# Editing a minibinder against a Phytomonas cyclophilin

The target is a PPIase cyclophilin-type domain-containing protein from an unclassified Phytomonas.

Target sequence: MPMKKQPSKLKPVLTPRVEQGIRSFTLSFFSGSELIGLLAIELSYIEAPKTCEMFTQYCTFQNTTEKAKNKQYLYKNCPIKRFTNTGIQTGEVTPQPKPVPIADLEAEIGRVPHHLGVLSLCRSANSFDGSQFFICLTDDVNEISYLNSSHIAFARIVEGFDVISKLKESILPYVGDDGVVDSSCQVCLSEIVAQISDRGCK

Starting binder: SRDYLNREESIEVFRQLLDIAFDKTPTEEQFRKAAKAYLKLLARMEELPEELIEELERILDEGAERVRREKE

Predicted structure:
């Protein structure tokens, strides 16, 4: 345990780079034509490999534009669906992928502890969503305990934390009593760009 | 230690981010605002050297001129 190394000078080696040559992912958030901000995230491929693979298939990769050009189910202009104390939900791709049975992913539940700034896969009682995720915004001990027993955290924000408050301010006027965001809200996740380095792959 | 993007990789990532800005913004001013934010993030994440940052700024300027010609 690196107690005497907190905070460390460098991020750990990225697992996606070893497996797929992927280092990090950049999320762009716009309201209409106005950039709200950018988030950089890192995926927890060791702890949640299937969930990360599902997520990654909807992202745009450098040097793979031909696959992205013809690919269905891309994270592109995804609306903000829900905003609650627990988090901000987005990532609905079109057409929607099939829900994933709990049994297919249950081994990954709770392997990454939830905290402020993780990304976690959305779910219903019977299935995980095929693409939708939420940015976790709660630090309540009881909510964290519930999420760790029921949900799959699969990524974390590593840069751009100041964007969260901007997102909240932009979304809040459109939030109904149940946390559902009105469709007139122009805030969206515009795209997710995955970064690949050739040096680690050879 | 951490494995950073090399020069060519950094340019390619930046071009992809600029494509997002180009698609989303109708004016040079909005494009520049978004593109500068992308550059700042990339420079911090990859600890880019100043010479490369200056080159990316020139690429940004080329993109901004394109917005002016094609969208304005």
């Amino acid at each position: 345990m690196p107690m005497k190394k907190q905070p460390s000078k460098l991020k750990p080696v990225l697992t996606p780079r070893v497996e797929q040559g992927i280092r990090s992912f950049t999320l762009s958030f716009f309201s209409g034509s106005e950039l709200i901000g950018l988030l950089a995230i890192e995926l927890s491929y060791i702890e949640a490999p299937k969930t990360c693979e599902m997520f990654t298939q909807y992202c745009t990769f450098q040097n793979t534009t031909e696959k992205a050009k013809n690919k269905q189910y891309l994270y592109k202009n995804c609306p903000i669906k829900r905003f609650t104390n627990t988090g901000i939900q987005t990532g609905e791709v079109t057409p929607q992928p099939k829900p994933v049975p709990i049994a297919d992913l249950e081994a990954e539940i709770g392997r990454v502890p939830h905290h402020l700034g993780v990304l976690s896969l959305c779910r219903s009682a019977n299935s995980f969503d095929g693409s939708q995720f939420f940015i976790c915004l709660t630090d309540d001990v009881n909510e964290i305990s519930y999420l760790n027993s029921s949900h799959i955290a699969f990524a974390r924000i590593v840069e751009g934390f100041d964007v969260i408050s901007k997102l909240k301010e932009s979304i809040l006027p459109y939030v109904g009593d149940d946390g559902v965001v009105d469709s007139s809200c122009q805030v969206c996740l515009s795209e997710i760009v995955a970064q690949i380095s050739d040096r680690g792959c050879k | 230690s951490r494995d950073y993007l090399n020069r060519e990789e950094s340019i390619e990532v930046f071009r992809q981010l600029l494509d997002i800005a180009f698609d989303k913004t109708p004016t040079e001013e909005q494009f520049r605002k978004a593109a500068k934010a992308y550059l700042k993030l990339l420079a911090r994440m990859e600890e880019l050297p100043e010479e490369l940052i200056e080159e990316l700024e020139r690429i940004l300027d080329e993109g901004a001129e394109r917005v002016r010609r094609e969208k304005e």

All structures and outcomes here are a model's predictions, plausible but never measured.

## 1. Mutant E12D+K24Q+R44H

Q: In binder helix 1, Glu12 touches target Gln62, and Lys24 meets target Phe30, Ser33 and Asn77. Arg44, in helix 2, pairs with target Glu159. What do shorter side chains do?

A: The mutant ranks far lower, so the start remains the working design. Asp12 loses contact, Gln24 trades Asn77 for target Gly32 and Ser190, and His44 replaces a salt bridge with a hydrogen bond. Lost reach and charge may both matter.

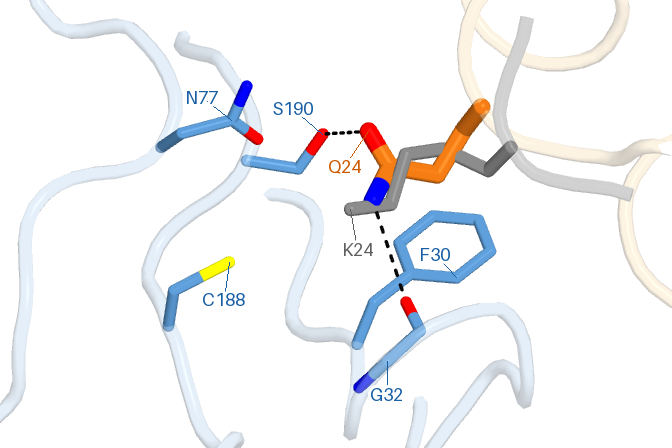
K24Q near target Phe30, Asn77 and Ser190, with the old side chain gray, the new orange and target residues blue. In every panel, a dashed line is a polar contact in that particular model; the discussion ignores those that don't recur across predictions.

## 2. Mutant R2D+L41K

Q: Loop residue Arg2 grazes target Arg23, and Leu41 in helix 2 rests on target Leu38 and Glu159. How do new charges fare?

A: They rank far lower. Asp2 makes no lasting contact, while Lys41 touches target Thr26 and Leu38 and pairs with Glu159. That salt bridge may not repay placing a charge beside a leucine.

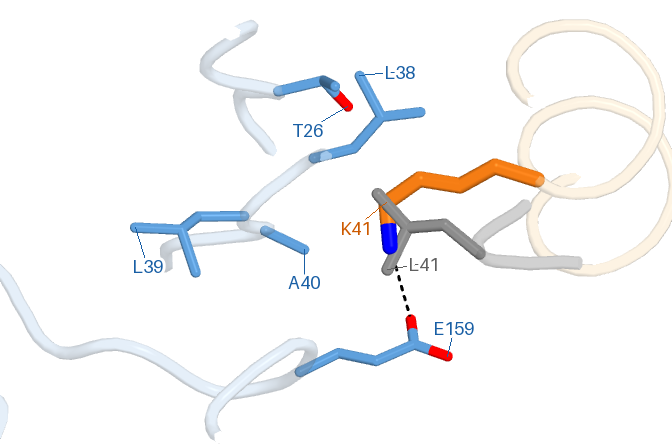
L41K near target Thr26, Leu38 and Glu159.

## 3. Mutant N6H+E9P+I20M

Q: Loop residue Asn6 brushes target Arg199. In helix 1, Glu9 hydrogen-bonds to the backbone of target Asp198, and Ile20 lies against target Glu191. What follows from replacing them?

A: The design ranks far lower, and the model cannot place it reliably. Proline may disturb helix 1, but there are no dependable contacts to check.

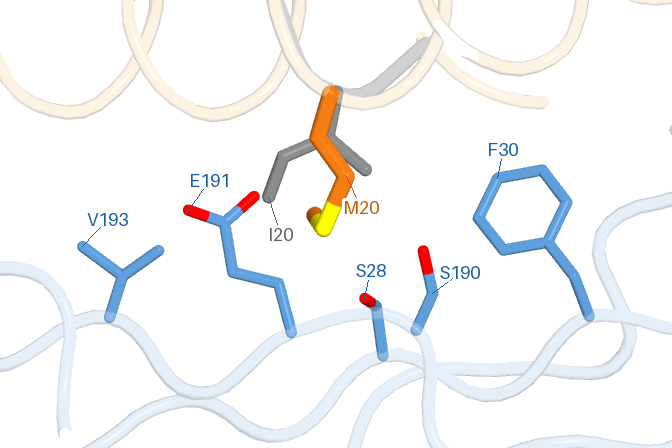
I20M near target Phe30, Glu191 and Val193.

## 4. Mutant R2Y+A34K

Q: Arg2 lies at the edge of target Arg23, and Ala34 in helix 2 sits against target Leu35. How do tyrosine and lysine compare?

A: This pair ranks far lower. Tyr2 hydrogen-bonds to Arg23 and Lys34 pairs with target Glu191, but the binder shifts and its Leu17 leaves target Thr26 and Val193. Lysine may be too large for alanine's place.

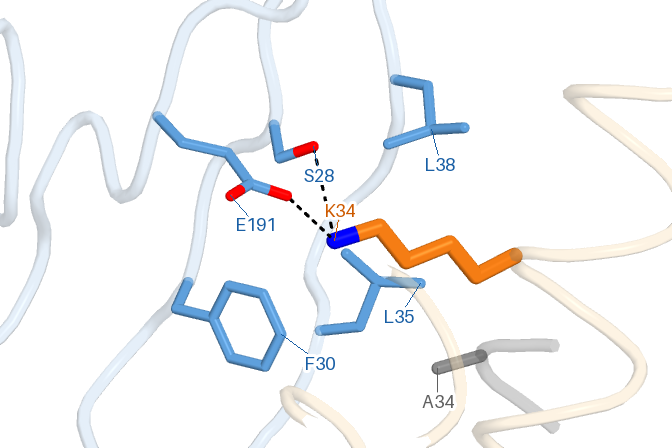
A34K near target Leu35 and Glu191.

## 5. Mutant D3E+E12F+Q30R

Q: Loop residue Asp3 hydrogen-bonds through its backbone to target Arg23, Glu12 touches target Gln62, and Gln30 in helix 2 skims target Ser33 and Glu34. What do larger residues bring?

A: A lower rank. Glu3 and Arg30 form salt bridges with Arg23 and Glu34, and Phe12 adds target Phe61. However, binder Gln16 stops packing against Gln62 and binder Lys24 loses its bond to Ser33, which may outweigh the gains.

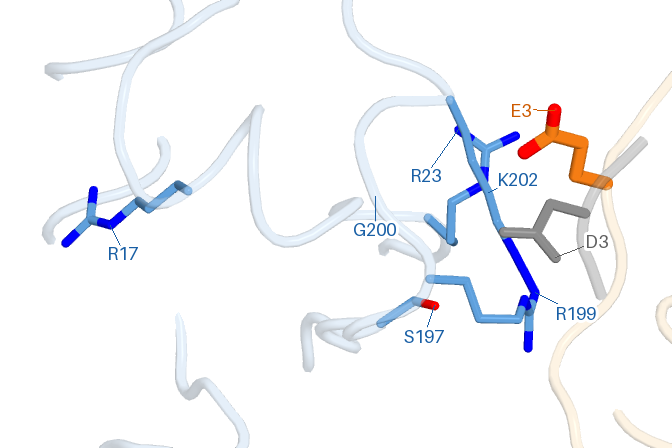
D3E near target Arg23 and Arg199.

## 6. Mutant L5R+A37P+E47V

Q: In the binder's loops, Leu5 rests on target Ile196 and Ser197, while Glu47 has no stable partner. Ala37 in helix 2 grazes target Leu35 and Leu38. Where does this mutant land?

A: It ranks lower. The binder shifts, Arg5 and Val47 sit free, and Pro37 touches Leu35. Binder Lys33 loses its salt bridge to target Glu34. Lost leucine packing and a proline-strained helix are both plausible causes.

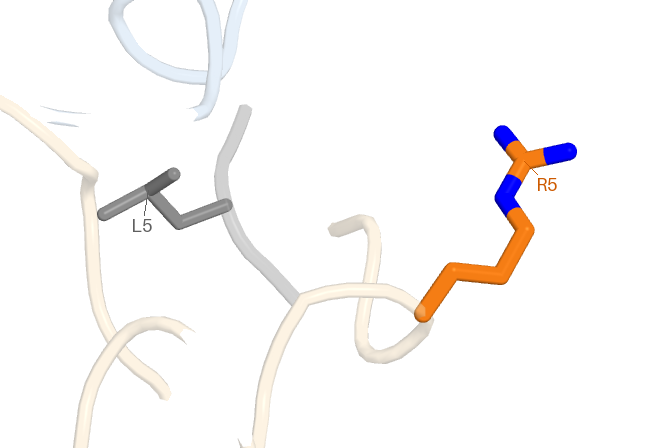
L5R, with the old binder laid onto the new pose and no target residue close enough to draw.

## 7. Mutant D23E+E46Q+I59L

Q: Binder Asp23 (helix 1), Glu46 (a loop) and Ile59 (helix 3) have no lasting target contacts. Do conservative edits here matter?

A: Yes: the mutant ranks far higher and becomes the working design. Glu23 forms a salt bridge with target Lys76, despite nearby target Glu191, and binder Gln16 gains hydrogen bonds to target Thr64 and Lys69. Glutamate's extra reach probably helps, though Gln46 and Leu59, still out of contact, could contribute indirectly.

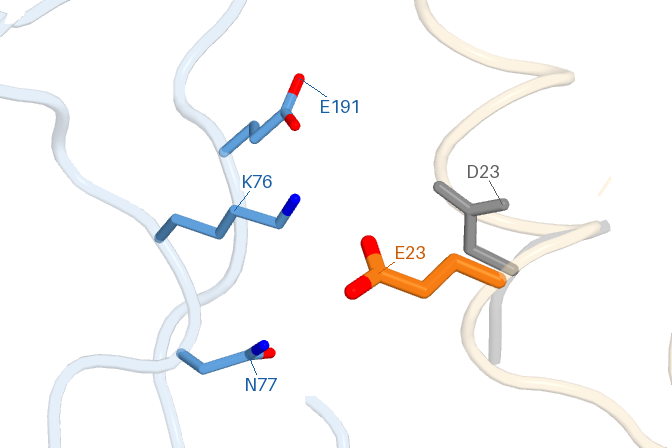
D23E near target Lys76, Asn77 and Glu191.

## 8. Mutant L5F+E12L+Q16E

Q: Leu5 now touches target Gln195 and Ile196, and Glu12 touches target Gln62. Gln16 in helix 1 hydrogen-bonds to target Lys69 and the backbone of target Phe61 and Thr64. What happens when all three change?

A: The result ranks far lower. The binder shifts, Phe5 keeps only Gln195, and Leu12 stays on Gln62. Glu16 pairs with target Lys67 but approaches target Glu191. Unlike glutamine, it cannot donate hydrogen bonds, a likely cost.

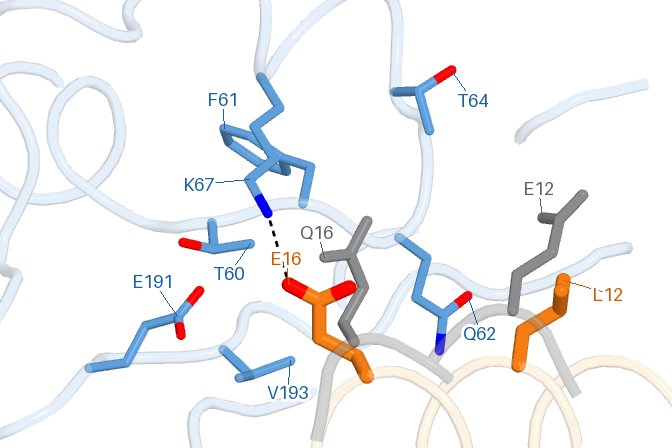
Q16E and E12L near target Phe61, Gln62, Lys67 and Glu191.

## 9. Mutant E12R+L17F

Q: In helix 1, Glu12 touches target Gln62, and Leu17 lies on target strand residues Thr26 and Val193. What do a charge reversal and an aromatic ring do?

A: They rank higher, and both join the working design. Arg12 hydrogen-bonds to Gln62 and pairs with target Asp198, while Phe17 meets target Leu38. Binder Tyr4 gains target Arg23, Ser24 and Gln195, though binder Gln16 releases Thr64 and Lys69. Charge matching and hydrophobic packing could each contribute.

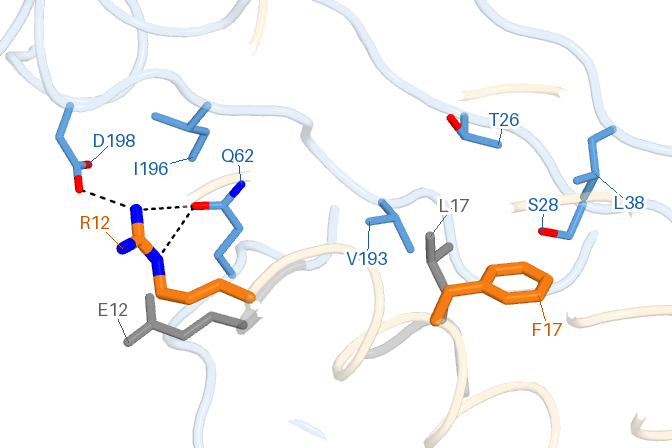
E12R and L17F near target Leu38, Gln62 and Asp198.

## 10. Mutant R12E+M45R

Q: Arg12 holds target Gln62 and Asp198, and Met45 in helix 2 covers target Ala40, Val158 and Glu159. What if the arginine moves to position 45?

A: The mutant ranks far lower. Glu12 keeps only Gln62, Arg45 keeps Ala40 and pairs with target Glu42, and binder Tyr4 loses its recent contacts. The new bridge probably cannot replace both the old one and methionine's packing.

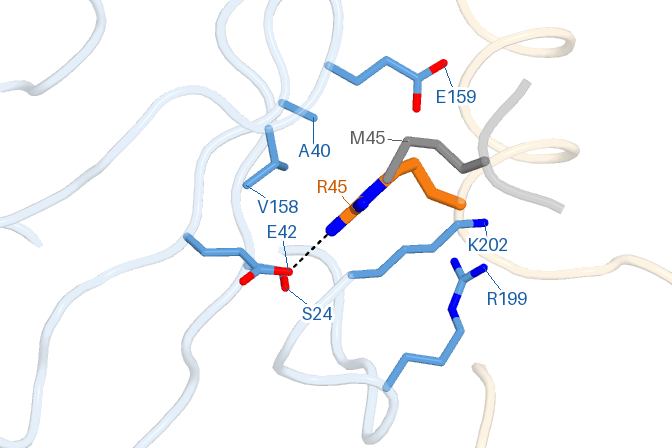
M45R near target Ala40, Glu42 and Val158.

## 11. Mutant D3E+K24R

Q: Asp3 now only brushes target Arg23 and Arg199, while Lys24 meets target Phe30, Ser33 and Asn77. How do charge-preserving edits fare?

A: They rank far lower. Glu3 stays marginal, and Arg24 keeps lysine's partners while adding target Gly32 and Ser190. These contacts do not explain the drop, though losses at binder Tyr4 and Ala37 might.

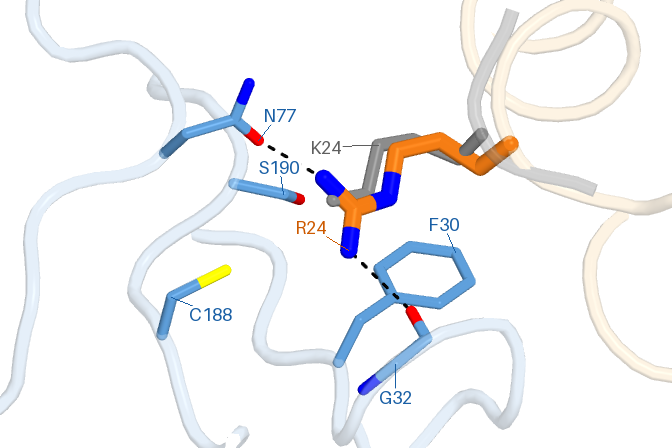
K24R near target Phe30, Gly32, Asn77 and Ser190.

## 12. Mutant E9K+V13N+Y38F

Q: In helix 1, Glu9 bonds to target Ser197, Asp198 and Arg199, and Val13 touches target Gln62 and Gln195. Tyr38 in helix 2 rests on target Thr26 and Leu38 and hydrogen-bonds to Gln195. What does replacing them do?

A: It gives a far lower rank. Lys9 touches only target Ile196, Asn13 only Gln195 and Phe38 only Leu38, and binder Tyr4 loses contacts. The missing hydrogen bonds and Arg199 salt bridge are likely causes.

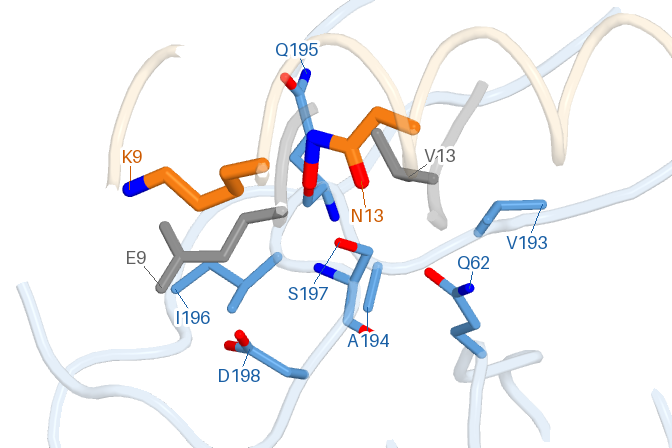
E9K and V13N near target Gln195, Ile196 and Asp198.

## 13. Mutant D3E+R12E+F17H

Q: Asp3 skims target Arg23 and Arg199, Arg12 holds target Gln62 and Asp198, and Phe17 meets target Leu38. Where does this combination rank?

A: Lower than the working design. Glu3 remains peripheral, Glu12 lacks the Asp198 bridge, and His17 lies on target Thr26 and Val193. As in mutant 10, losing arginine may hurt, but that edit is not isolated.

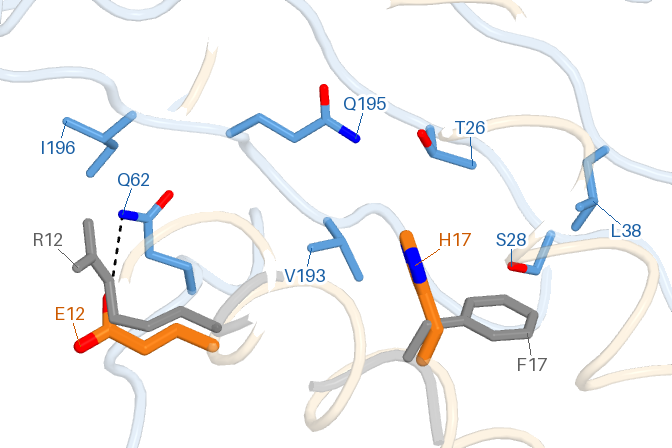
R12E and F17H near target Thr26, Gln62 and Val193.

## 14. Mutant F17K+K33H+A34D

Q: Phe17 and Ala34 touch target Leu38 and Leu35, respectively. Lys33 in helix 2 pairs with target Glu34 and bonds to Leu35's backbone. How does the binder respond?

A: It ranks far lower and adopts a different pose. Lys17 touches target Pro173, while His33 and Asp34 find no stable partners. Charges probably suit the leucine patch poorly.

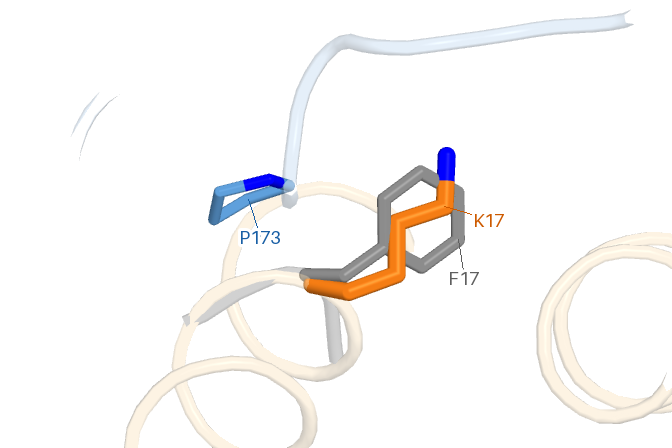
F17K near target Pro173, with the old binder laid onto the new pose.

## 15. Mutant R2G+Y38L

Q: Arg2 now has no lasting contact, while Tyr38 engages target Thr26, Leu38 and Gln195. What do smaller residues do?

A: The pair ranks lower. Gly2 stays free, the new leucine touches only target Leu38, and binder Leu41 leaves Thr26. Losing tyrosine's ring and hydroxyl is the likelier cause, though glycine could also loosen the loop.

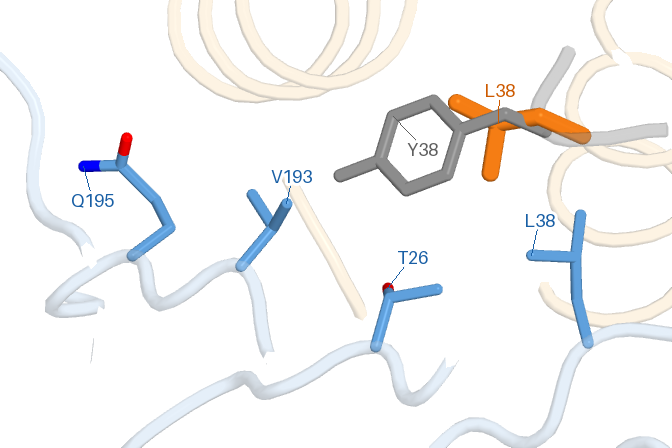
Y38L near target Thr26, Leu38 and Gln195.

## 16. Mutant N6I+E9L+A37K

Q: Asn6 brushes target Arg199, Glu9 bonds to target Ser197 through Arg199, and Ala37 rests on target Leu38. What comes of two hydrophobic residues and a lysine?

A: The design ranks lower. Ile6 sits free, Leu9 touches target Gln62 and Ile196, and Lys37 bonds to the backbone of target Leu35 and Ile36, near target Lys166. The binder shifts and its Tyr4 loses contacts. Glutamate's lost bonds and repulsion between the lysines may both count.

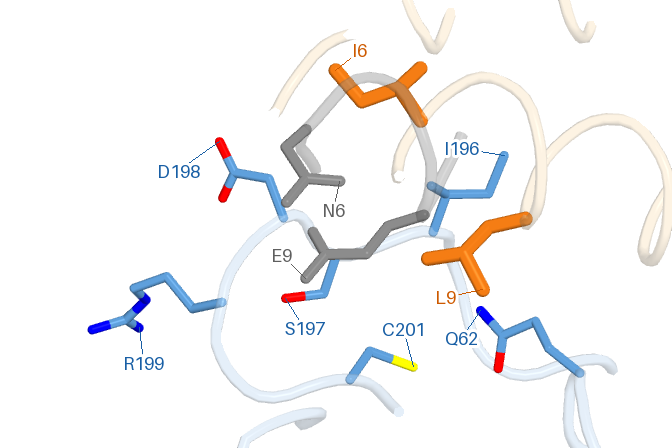
E9L and N6I near target Gln62, Ile196 and Arg199.

## What the predictions favor

The best design is mutant 9, carrying E12R+L17F+D23E+E46Q+I59L. It ranks far higher than the start, with a confidently predicted interface.

Final binder: SRDYLNREESIRVFRQFLDIAFEKTPTEEQFRKAAKAYLKLLARMQELPEELIEELERLLDEGAERVRREKE

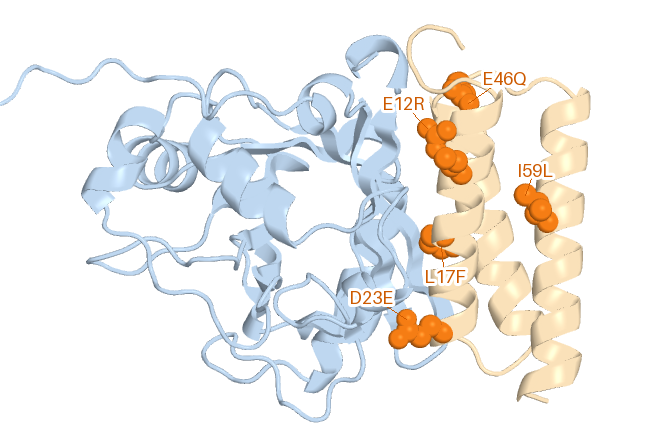
The final complex, with the target pale blue, the binder pale orange and side chains changed from the start as orange spheres.

Every mutant combines edits, so preferences at single positions are inferences.

Along binder helix 1, the predictions favor matched charges: Glu9 for target Arg199, Arg12 for target Asp198 and Glu23 for target Lys76. They also favor a neutral hydrogen-bond donor, Gln16, by the target's Phe61 backbone, and Lys24 by target Phe30 and Asn77. In the preceding loop, Tyr4 and Leu5 supply packing around target Gln195.

Over the target strands bearing Leu35, Leu38, Ala40 and Val158, they favor uncharged binder residues: small Ala34 and Ala37, aromatic Phe17 and Tyr38, and hydrophobic Leu41 and Met45. Binder Lys33 and Arg44 flank this patch, pairing with target Glu34 and Glu159.

The predictions argue against charges in that patch, prolines in the contacting helices, and giving up the polar bonds of binder Glu9, Gln16 or Tyr38. New salt bridges appear to help when the surrounding interface stays largely intact.